The antibody Fv in this series covered a helix of a bacterial acylphosphatase, the loops at either end of it and a nearby strand. That surface mixed charged side chains with an exposed tyrosine and small nonpolar patches. All structures and binding effects described here were computed, and none were measured.

Target sequence: MRARKFWVSGQVQGVGYRYFAVRVARELGLKGWVRNLSDGRVEAYAAGPARLLEDFEARLRQGPPAGEVRGVEVEDSSHDGRIEGFDIR

Starting Fv: VH: QVQLVQSGAEVKKPGSSVKVSCKASGYTFTDLFLHWVRQAPGQGLEWMGIIDPKIGAPYYNQRFKGRVTITADESTSTAYMELSSLRSEDTAVYYCARPEGPTSYILYWGQGTLVTVSS VL: DIVMTQTPLSLSVTPGQPASISCRSSQSLQDKMGDNWLHWYLQKPGQSPQLLIYKASNRASGVPDRFSGSGSGTDFTLKISRVEAEDVGVYYCMQELKEPATFGQGTKLEIK

The predicted pose of the binder on its target:
């Protein structure tokens, strides 16, 4: 089990990005959270097998139909075993 | 206690619109998505869409694209579902529903609002 | 869309006897970590749906232990070990793995 943080830039707020991230995480069985940042980015944290985290990153780069993803920054993170689902923050 | 209280029954003519309200209490309205589901006579339950009430962003079942509008008013903790160009097939009980937690299964249902479309 | 097929569509049961309802999906409801996103609801006459079982096999709070769920992938079963009068209503399975969420046609349970 690994954990990563993601920062998504582009036209990504107000376009259903948080819901999109929740749905992708559900299909992959990942735990974590997603939130909007005041600077217009979307921040996500996800924990799971490294292959599934790579799949999650690829889906974040695609984004929802209404959005335009400019980039995704990724950073390794510590695993928080207390997170039970994939939350919106 | 979590409660979802919906507006009363409506009788509508074909071609008109209906707007059903769902007032939430017992939790922080903007913390959770709110679902809309309908149930037509002789048919099962049908998921219509969902809203993120923090930003007012809806997500629709494509079957209703162009006819359904889901909105939320944070100041009154109330969500709305509007269905336009009504047909007799839209006669149904309309429910709002809330998950147990942020990304969890649907647990709490409103009492339902009967919308009857008749000429 | 994922099609959910319930059998039987109606069921008449003598009180105290077991009942079993099947739900089959057109696609696997299992996520990549093995959880099955299949839920069971009971709609009693004149009421809103109420949750019985979430993620195939977990009983919701306050649901009697005579209700149990099993299955994985595409085949799921709800069992009632001893049917009581209060169990009358329509039972729905629902998938939440993929958008749009979809429901089975319902199984009406009556007391004989």
């Amino acid at each position: 089990m690994r954990a990563r943080k993601f920062w998504v830039s582009g036209q990504v707020q107000g376009v259903g990005y948080r819901y999109f991230a929740v749905r992708v995480a559900r299909e992959l069985g990942l735990k974590g959270w997603v939130r909007n940042l005041s600077d217009g980015r979307v921040e996500a944290y996800a924990a799971g097998p490294a292959r599934l985290l790579e799949d999650f990153e690829a889906r974040l780069r695609q984004g929802p139909p209404a959005g335009e993803v400019r980039g995704v920054e990724v950073e390794d993170s510590s695993h928080d075993g207390r997170i039970e689902g994939f939350d919106i923050r | 206690q979590v409660q979802l209280v919906q507006s009363g029954a409506e009788v509508k003519k074909p071609g008109s619109s209906v707007k059903v309200s769902c007032k939430a209490s017992g939790y922080t309205f903007t913390d959770l998505f709110l679902h809309w589901v309908r149930q037509a006579p002789g048919q099962g339950l049908e998921w219509m869409g969902i809203i993120d009430p923090k930003i007012g962003a809806p997500y629709y079942n494509q079957r209703f694209k162009g006819r359904v509008t889901i909105t939320a008013d944070e100041s009154t903790s109330t969500a709305y579902m509007e269905l336009s160009s009504l047909r007799s097939e839209d006669t149904a009980v309309y429910y709002c529903a809330r998950p147990e937690g942020p990304t969890s299964y649907i647990l709490y249902w409103g009492q339902g609002t009967l919308v009857t479309v008749s000429s | 869309d994922i099609v959910m097929t319930q059998t039987p569509l109606s069921l008449s049961v003598t009180p105290g006897q077991p009942a079993s309802i099947s739900c089959r999906s057109s696609q696997s409801l299992q996520d990549k970590m093995g959880d099955n996103w299949l839920h069971w609801y009971l709609q009693k006459p004149g009421q809103s749906p109420q949750l019985l079982i979430y993620k195939a096999s977990n009983r919701a709070s306050g649901v009697p232990d005579r209700f149990s769920g099993s299955g994985s992938g595409t085949d799921f079963t709800l069992k009632i070990s001893r049917v009581e009068a209060e169990d009358v209503g329509v039972y729905y399975c629902m998938q939440e793995l993929k958008e749009p969420a979809t429901f089975g046609q319902g199984t009406k349970l009556e007391i004989k």

Binder residues carry H: or L: for the heavy or light chain, numbered sequentially along each, and target residues have no prefix. In the starting model, the heavy chain surrounded R18 and Y19 and reached F86 to I88, while the light chain covered R23, R26 and E27. Each design was built on, and compared with, the best one so far, called the baseline.

## Design 1: L:M33G and L:W37Y

The prediction for L:M33G with L:W37Y was a large loss of affinity. L:M33, in CDR-L1, had nestled against G29, P49 and L52, and the framework residue L:W37 had leaned on R26. The variant could not be placed reliably on the target. Both mutations shrank side chains, so lost packing was a plausible cause.

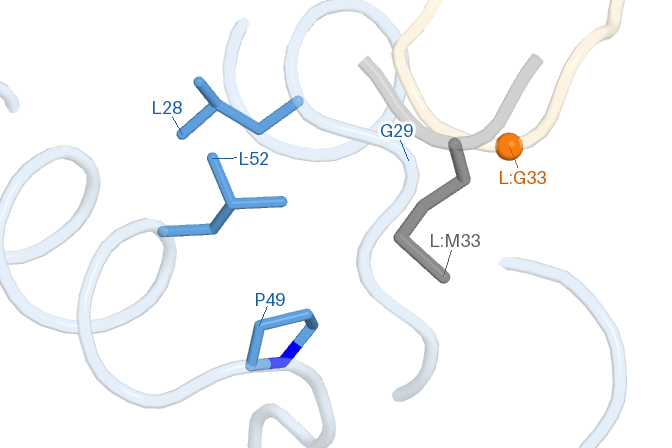
L:M33G beside L28, G29, P49 and L52, with the old side chain gray, the new one orange and target residues blue. Throughout, dashed lines are the polar contacts of just the one model drawn; the description keeps to bonds found in a majority of the models.

## Design 2: H:D52S and L:D31G

Carrying H:D52S and L:D31G, the Fv was predicted to bind far worse than the baseline. H:D52 had formed a salt bridge with R18, and L:D31 had rested against E27 and G29. No dependable complex emerged. Neutral serine could not replace the charge pairing, though either mutation might have caused the drop.

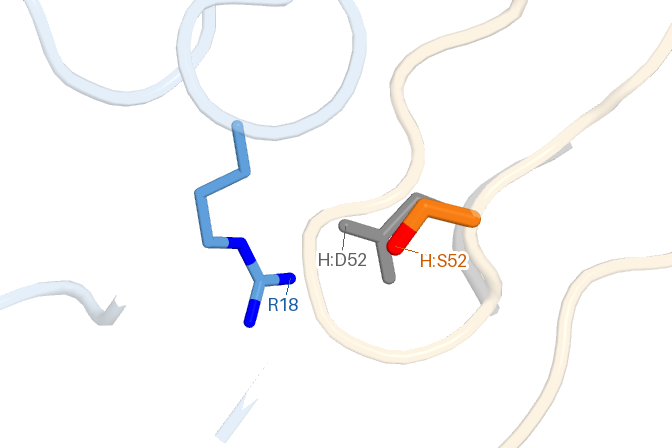
H:D52S near R18, overlaid on the earlier pose.

## Design 3: H:Y59K and L:W37K

With H:Y59K and L:W37K, modelled affinity sank far below the baseline. The original rings had covered G16 and Y19 (H:Y59) and R26 (L:W37). The new binding geometry was uncertain, but lysine lacks a flat face and, at L:37, might have repelled R26.

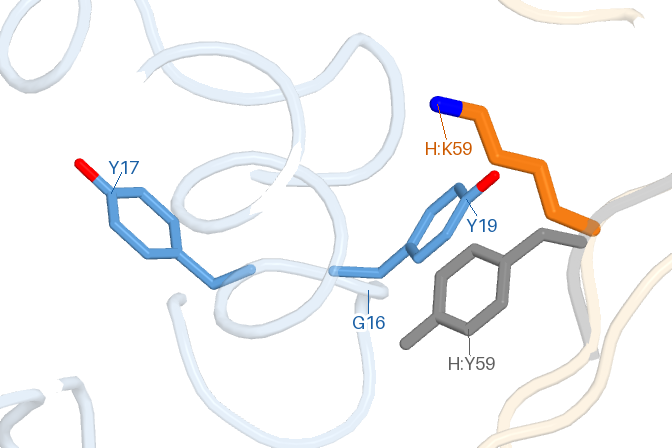
H:Y59K near G16, Y17 and Y19, overlaid on the earlier pose.

## Design 4: H:T103N and L:K98Q

In the calculations, H:T103N with L:K98Q appeared to compromise binding severely. H:T103, in CDR-H3, had fitted against V22, F86 and D87, with hydrogen bonds to R26 and the F86 backbone. L:K98 had lain against E27. Without a trustworthy pose, a poorer fit for asparagine and the loss of positive charge near E27 both remained possible explanations.

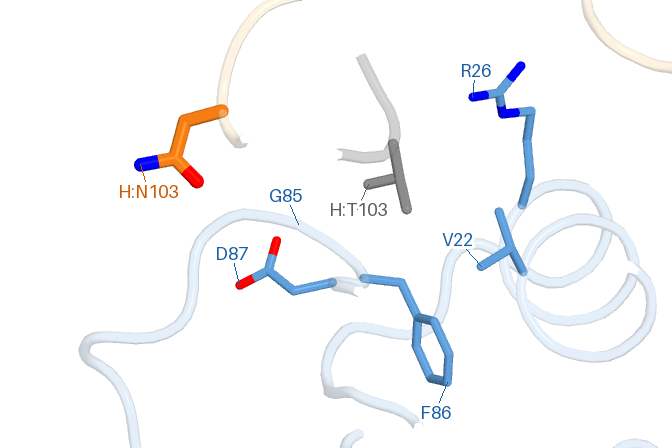
H:T103N near V22, R26, G85, F86 and D87, overlaid on the earlier pose.

## Design 5: H:I55D

H:I55D was predicted to enhance affinity. This CDR-H2 isoleucine had only grazed G14 and N36. Aspartate settled against G14 and hydrogen-bonded to N36 and the G16 backbone, while H:A57 gained contact with V15. Glycine-rich loops often present backbone NH groups that suit a carboxylate, which probably explained the gain. This design became the baseline.

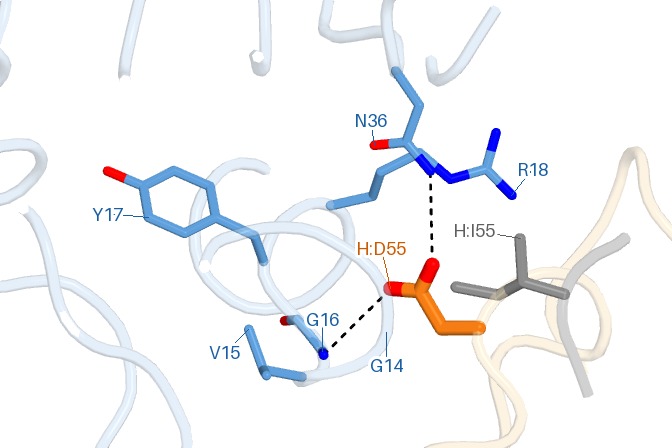
H:I55D beside N36 and the stretch from G14 to R18.

## Design 6: H:D55N and L:L97I

With H:D55N and L:L97I, the Fv was expected to bind far worse than the baseline. Asparagine still touched G14 but lost the hydrogen bonds to G16 and N36, suggesting that this site preferred a charged acceptor. However, L:I97 also lost leucine's contact with E27 while keeping its backbone bond to R23, so the blame could not be assigned.

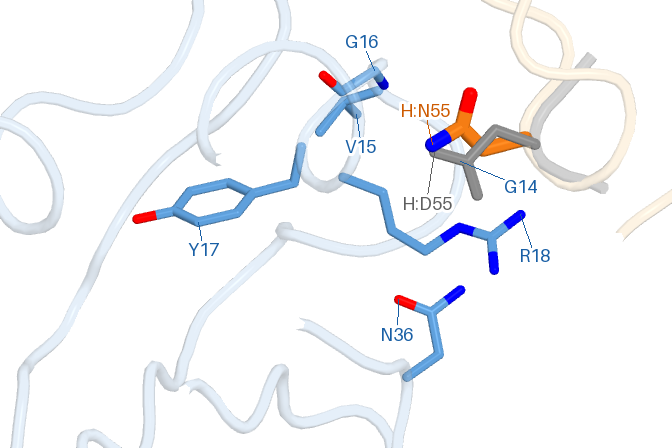
H:D55N beside N36 and the stretch from G14 to R18.

## Design 7: H:K54E and H:S104Q

The computed affinity of the H:K54E and H:S104Q variant rose above the baseline. Lysine had held a positive charge next to R18, whereas glutamate formed a salt bridge with it and a hydrogen bond to N36. H:Q104 brushed R26 and F86 to I88, where serine had made no lasting contact. Elsewhere, L:M33 reached M1 and H:A57 left V15. Turning repulsion into attraction seemed the likelier benefit, although it was not tested alone. Both mutations were carried forward.

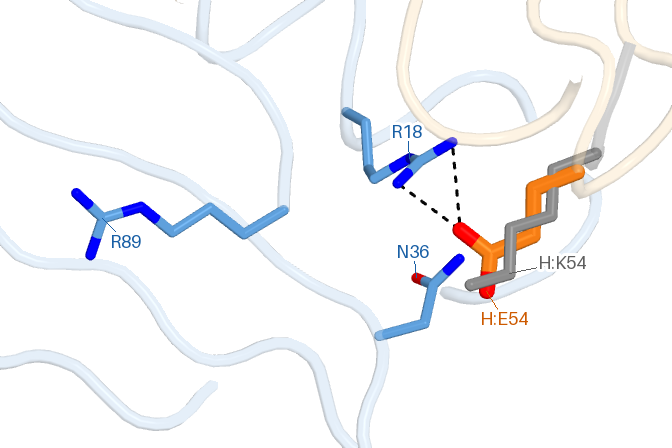
H:K54E with R18, N36 and R89.

## Design 8: H:F33W and L:D31E

The modelling suggested that H:F33W with L:D31E badly weakened binding. Both positions kept their partners: Y19, V22 and I88 for H:33, and E27 and G29 for L:31. Yet the hydrogen bonds from H:T30 to R18 and from H:D55 to G16 disappeared. The larger side chains may have nudged the surrounding interface out of alignment.

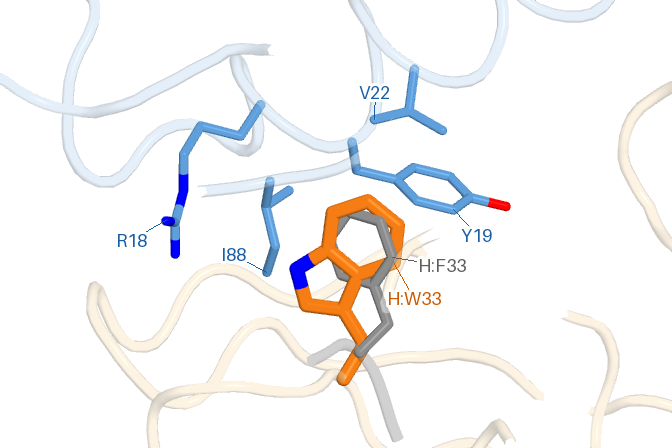
H:F33W with R18, Y19, V22 and I88.

## Design 9: H:E54S and L:L97D

H:E54S with L:L97D was predicted to reduce affinity sharply. Serine hydrogen-bonded to R18 but gave up the salt bridge and the bond to N36. L:D97 kept the backbone bond to R23 but lost contact with E27, perhaps through charge repulsion. CDR-L1 loosened too, with L:D31 leaving G29 and L:K32 losing its hold on E27 and L52.

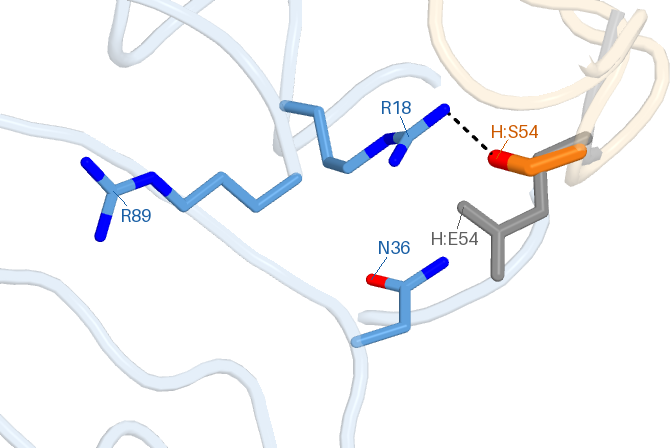
H:E54S with R18, N36 and R89.

## Design 10: H:E54Y and L:L97K

Carrying H:E54Y and L:L97K, the Fv bound far worse than the baseline in the model. No reliable pose was found, leaving the new contacts unknown. Tyrosine could not reproduce glutamate's salt bridge to R18, and any attraction between lysine and E27, leucine's former partner, apparently failed to compensate.

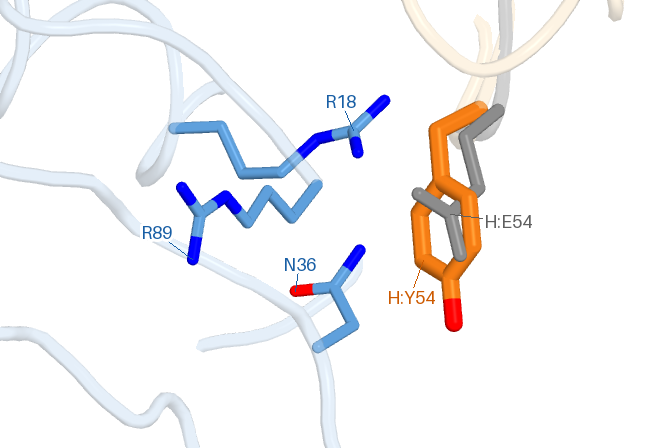
H:E54Y near R18, N36 and R89, overlaid on the earlier pose.

## Design 11: H:I50M

The H:I50M variant's predicted affinity fell far below the baseline. Methionine still met Y19, and H:P102 gained contact with I88. However, H:F33 parted from V22, and the hydrogen bonds from H:T30 to R18 and H:E54 to N36 were lost. This lone mutation suggested that compact, branched isoleucine helped seat the neighboring loops in a way that longer, flexible methionine could not.

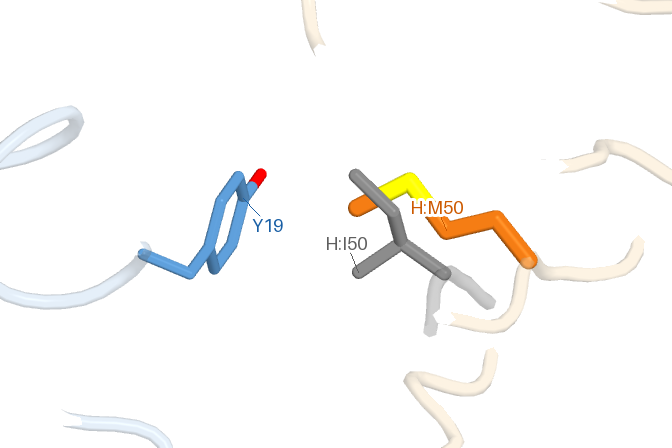
H:I50M beside Y19.

## Design 12: H:E54R and L:L97H

By computation, H:E54R with L:L97H appeared to damage binding greatly. Arginine reached the R89 backbone but put positive charge back beside R18, a likely penalty. Histidine kept the backbone bond to R23 without leucine's packing against E27. H:D55 traded its bond to G16 for one to N36, and backbone bonds from H:T30 to R18 and L:K32 to E27 vanished.

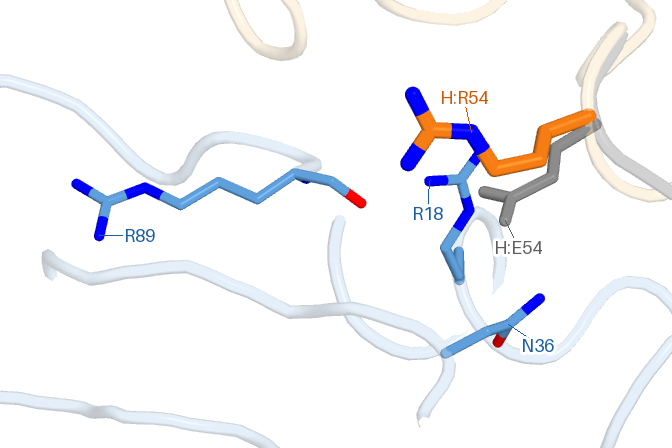
H:E54R with R18, N36 and R89.

## Design 13: H:T103S

H:T103S was predicted to be neutral for affinity. In this baseline, threonine only skimmed D87, and serine did the same. Keeping the hydroxyl while dropping the methyl group seemed to cost little in that setting. Threonine was retained.

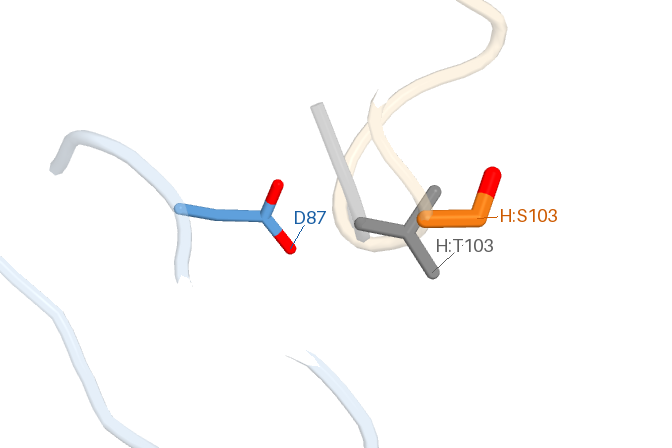
H:T103S beside D87.

## Design 14: H:G101Y and H:P102G

With H:G101Y and H:P102G, the Fv was expected to bind much like the baseline. Proline had made only glancing contact with D87, whereas H:G102 formed backbone hydrogen bonds to G85 and D87. H:Y101 just reached D87 from a previously unengaged position, and L:M33 lost M1. The new bonds brought no clear net benefit, and neither mutation was kept.

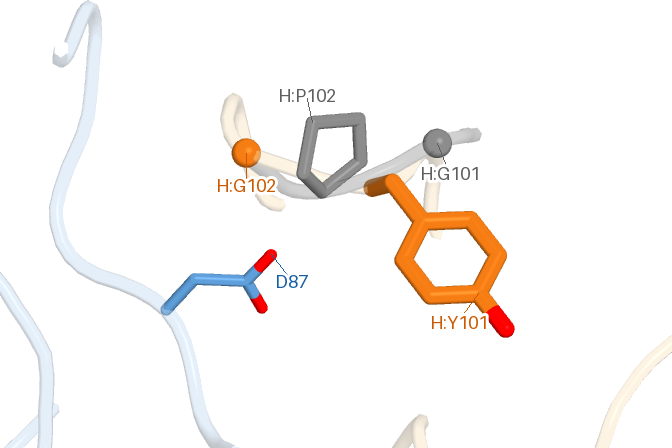
H:P102G and H:G101Y beside D87.

## Design 15: H:L32A and H:P102G

Modelled affinity climbed above the baseline with H:L32A and H:P102G. Alanine, like leucine, scarcely met I88, while glycine again replaced proline's light touch on D87 with a backbone hydrogen bond. H:F33 gained packing against R18, and H:T103 regained V22 and its backbone bond to R26. The smaller residues may have let CDR-H1 and CDR-H3 settle closer, but neither mutation was tested alone. Both entered the baseline.

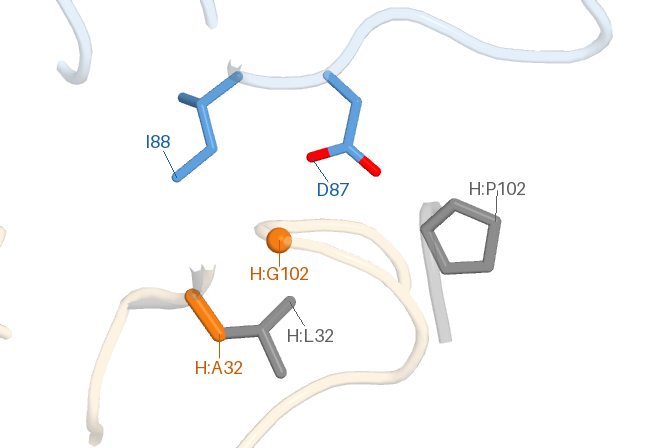
H:P102G and H:L32A near D87 and I88, with the old binder overlaid on the new pose.

## Design 16: H:I50R and H:D55V

The forecast for H:I50R with H:D55V was a steep loss of affinity. The variant had no convincing placement on the target. Arginine brought bulk and charge to the position that had supported Y19, and valine could not accept aspartate's hydrogen bond from G16. Either could have been responsible.

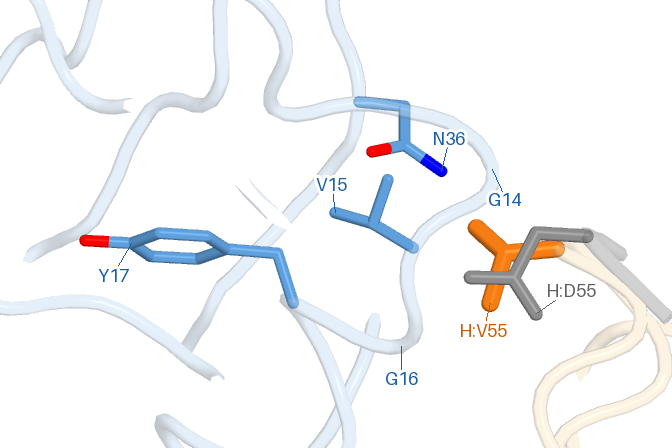
H:D55V near G14, V15, G16, Y17 and N36, overlaid on the earlier pose.

## Design 17: H:Y59R and H:G101N

Carrying H:Y59R and H:G101N, the Fv was predicted to bind about as well as the baseline. Arginine stayed against Y19 but gave up tyrosine's contacts with G16, while asparagine, like glycine, only grazed D87. H:F33 lost R18, and H:T103 lost its hydrogen bonding to D87. The contacts did not explain why these losses were tolerated. The baseline stood.

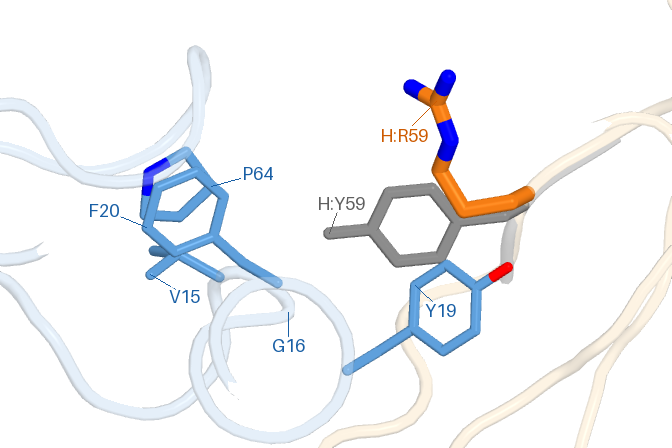
H:Y59R with V15, G16, Y19, F20 and P64.

## The resulting Fv

Design 15 was the best overall, with predicted binding far better than the start. It carried H:L32A, H:K54E, H:I55D, H:P102G and H:S104Q, and its light chain was unchanged.

Final Fv: VH: QVQLVQSGAEVKKPGSSVKVSCKASGYTFTDAFLHWVRQAPGQGLEWMGIIDPEDGAPYYNQRFKGRVTITADESTSTAYMELSSLRSEDTAVYYCARPEGGTQYILYWGQGTLVTVSS VL: DIVMTQTPLSLSVTPGQPASISCRSSQSLQDKMGDNWLHWYLQKPGQSPQLLIYKASNRASGVPDRFSGSGSGTDFTLKISRVEAEDVGVYYCMQELKEPATFGQGTKLEIK

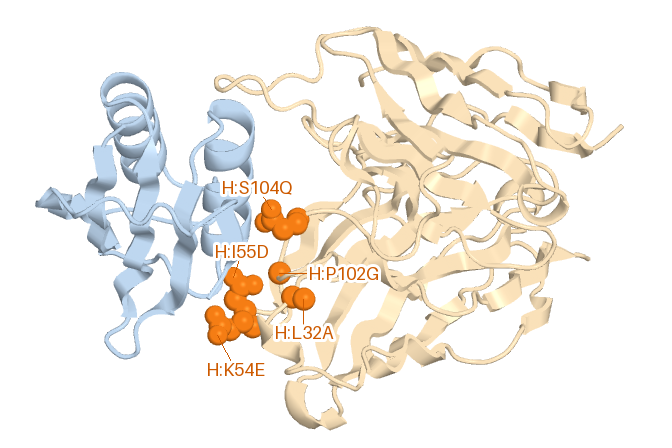
The final complex, with the target pale blue, the binder pale orange and side chains that differ from the start as orange spheres.

## What this target wanted

The predictions favored an acidic CDR-H2, with H:D52 and H:E54 pairing with R18 and H:D55 accepting a hydrogen bond from the G16 backbone. Around Y19, they favored the nonpolar shapes of H:I50 and H:F33, while H:59 tolerated arginine in one pairing. Near F86 to I88, the preferred combination was small residues at H:32 and H:102, a small hydroxyl side chain at H:103 and glutamine at H:104.

On the light chain, the best model kept hydrophobic L:M33 against P49 and L52, aromatic L:W37 and acidic L:E96 at R26, and L:L97 and L:K98 at E27.

The predictions argued against positive charge at H:54, removing the CDR-H2 acids, longer side chains at H:33 or H:50, and replacing the light chain's packing residues. Most of those warnings came from paired mutations, so the firmest preferences were the ones tested alone: aspartate over isoleucine at H:55, and isoleucine over methionine at H:50.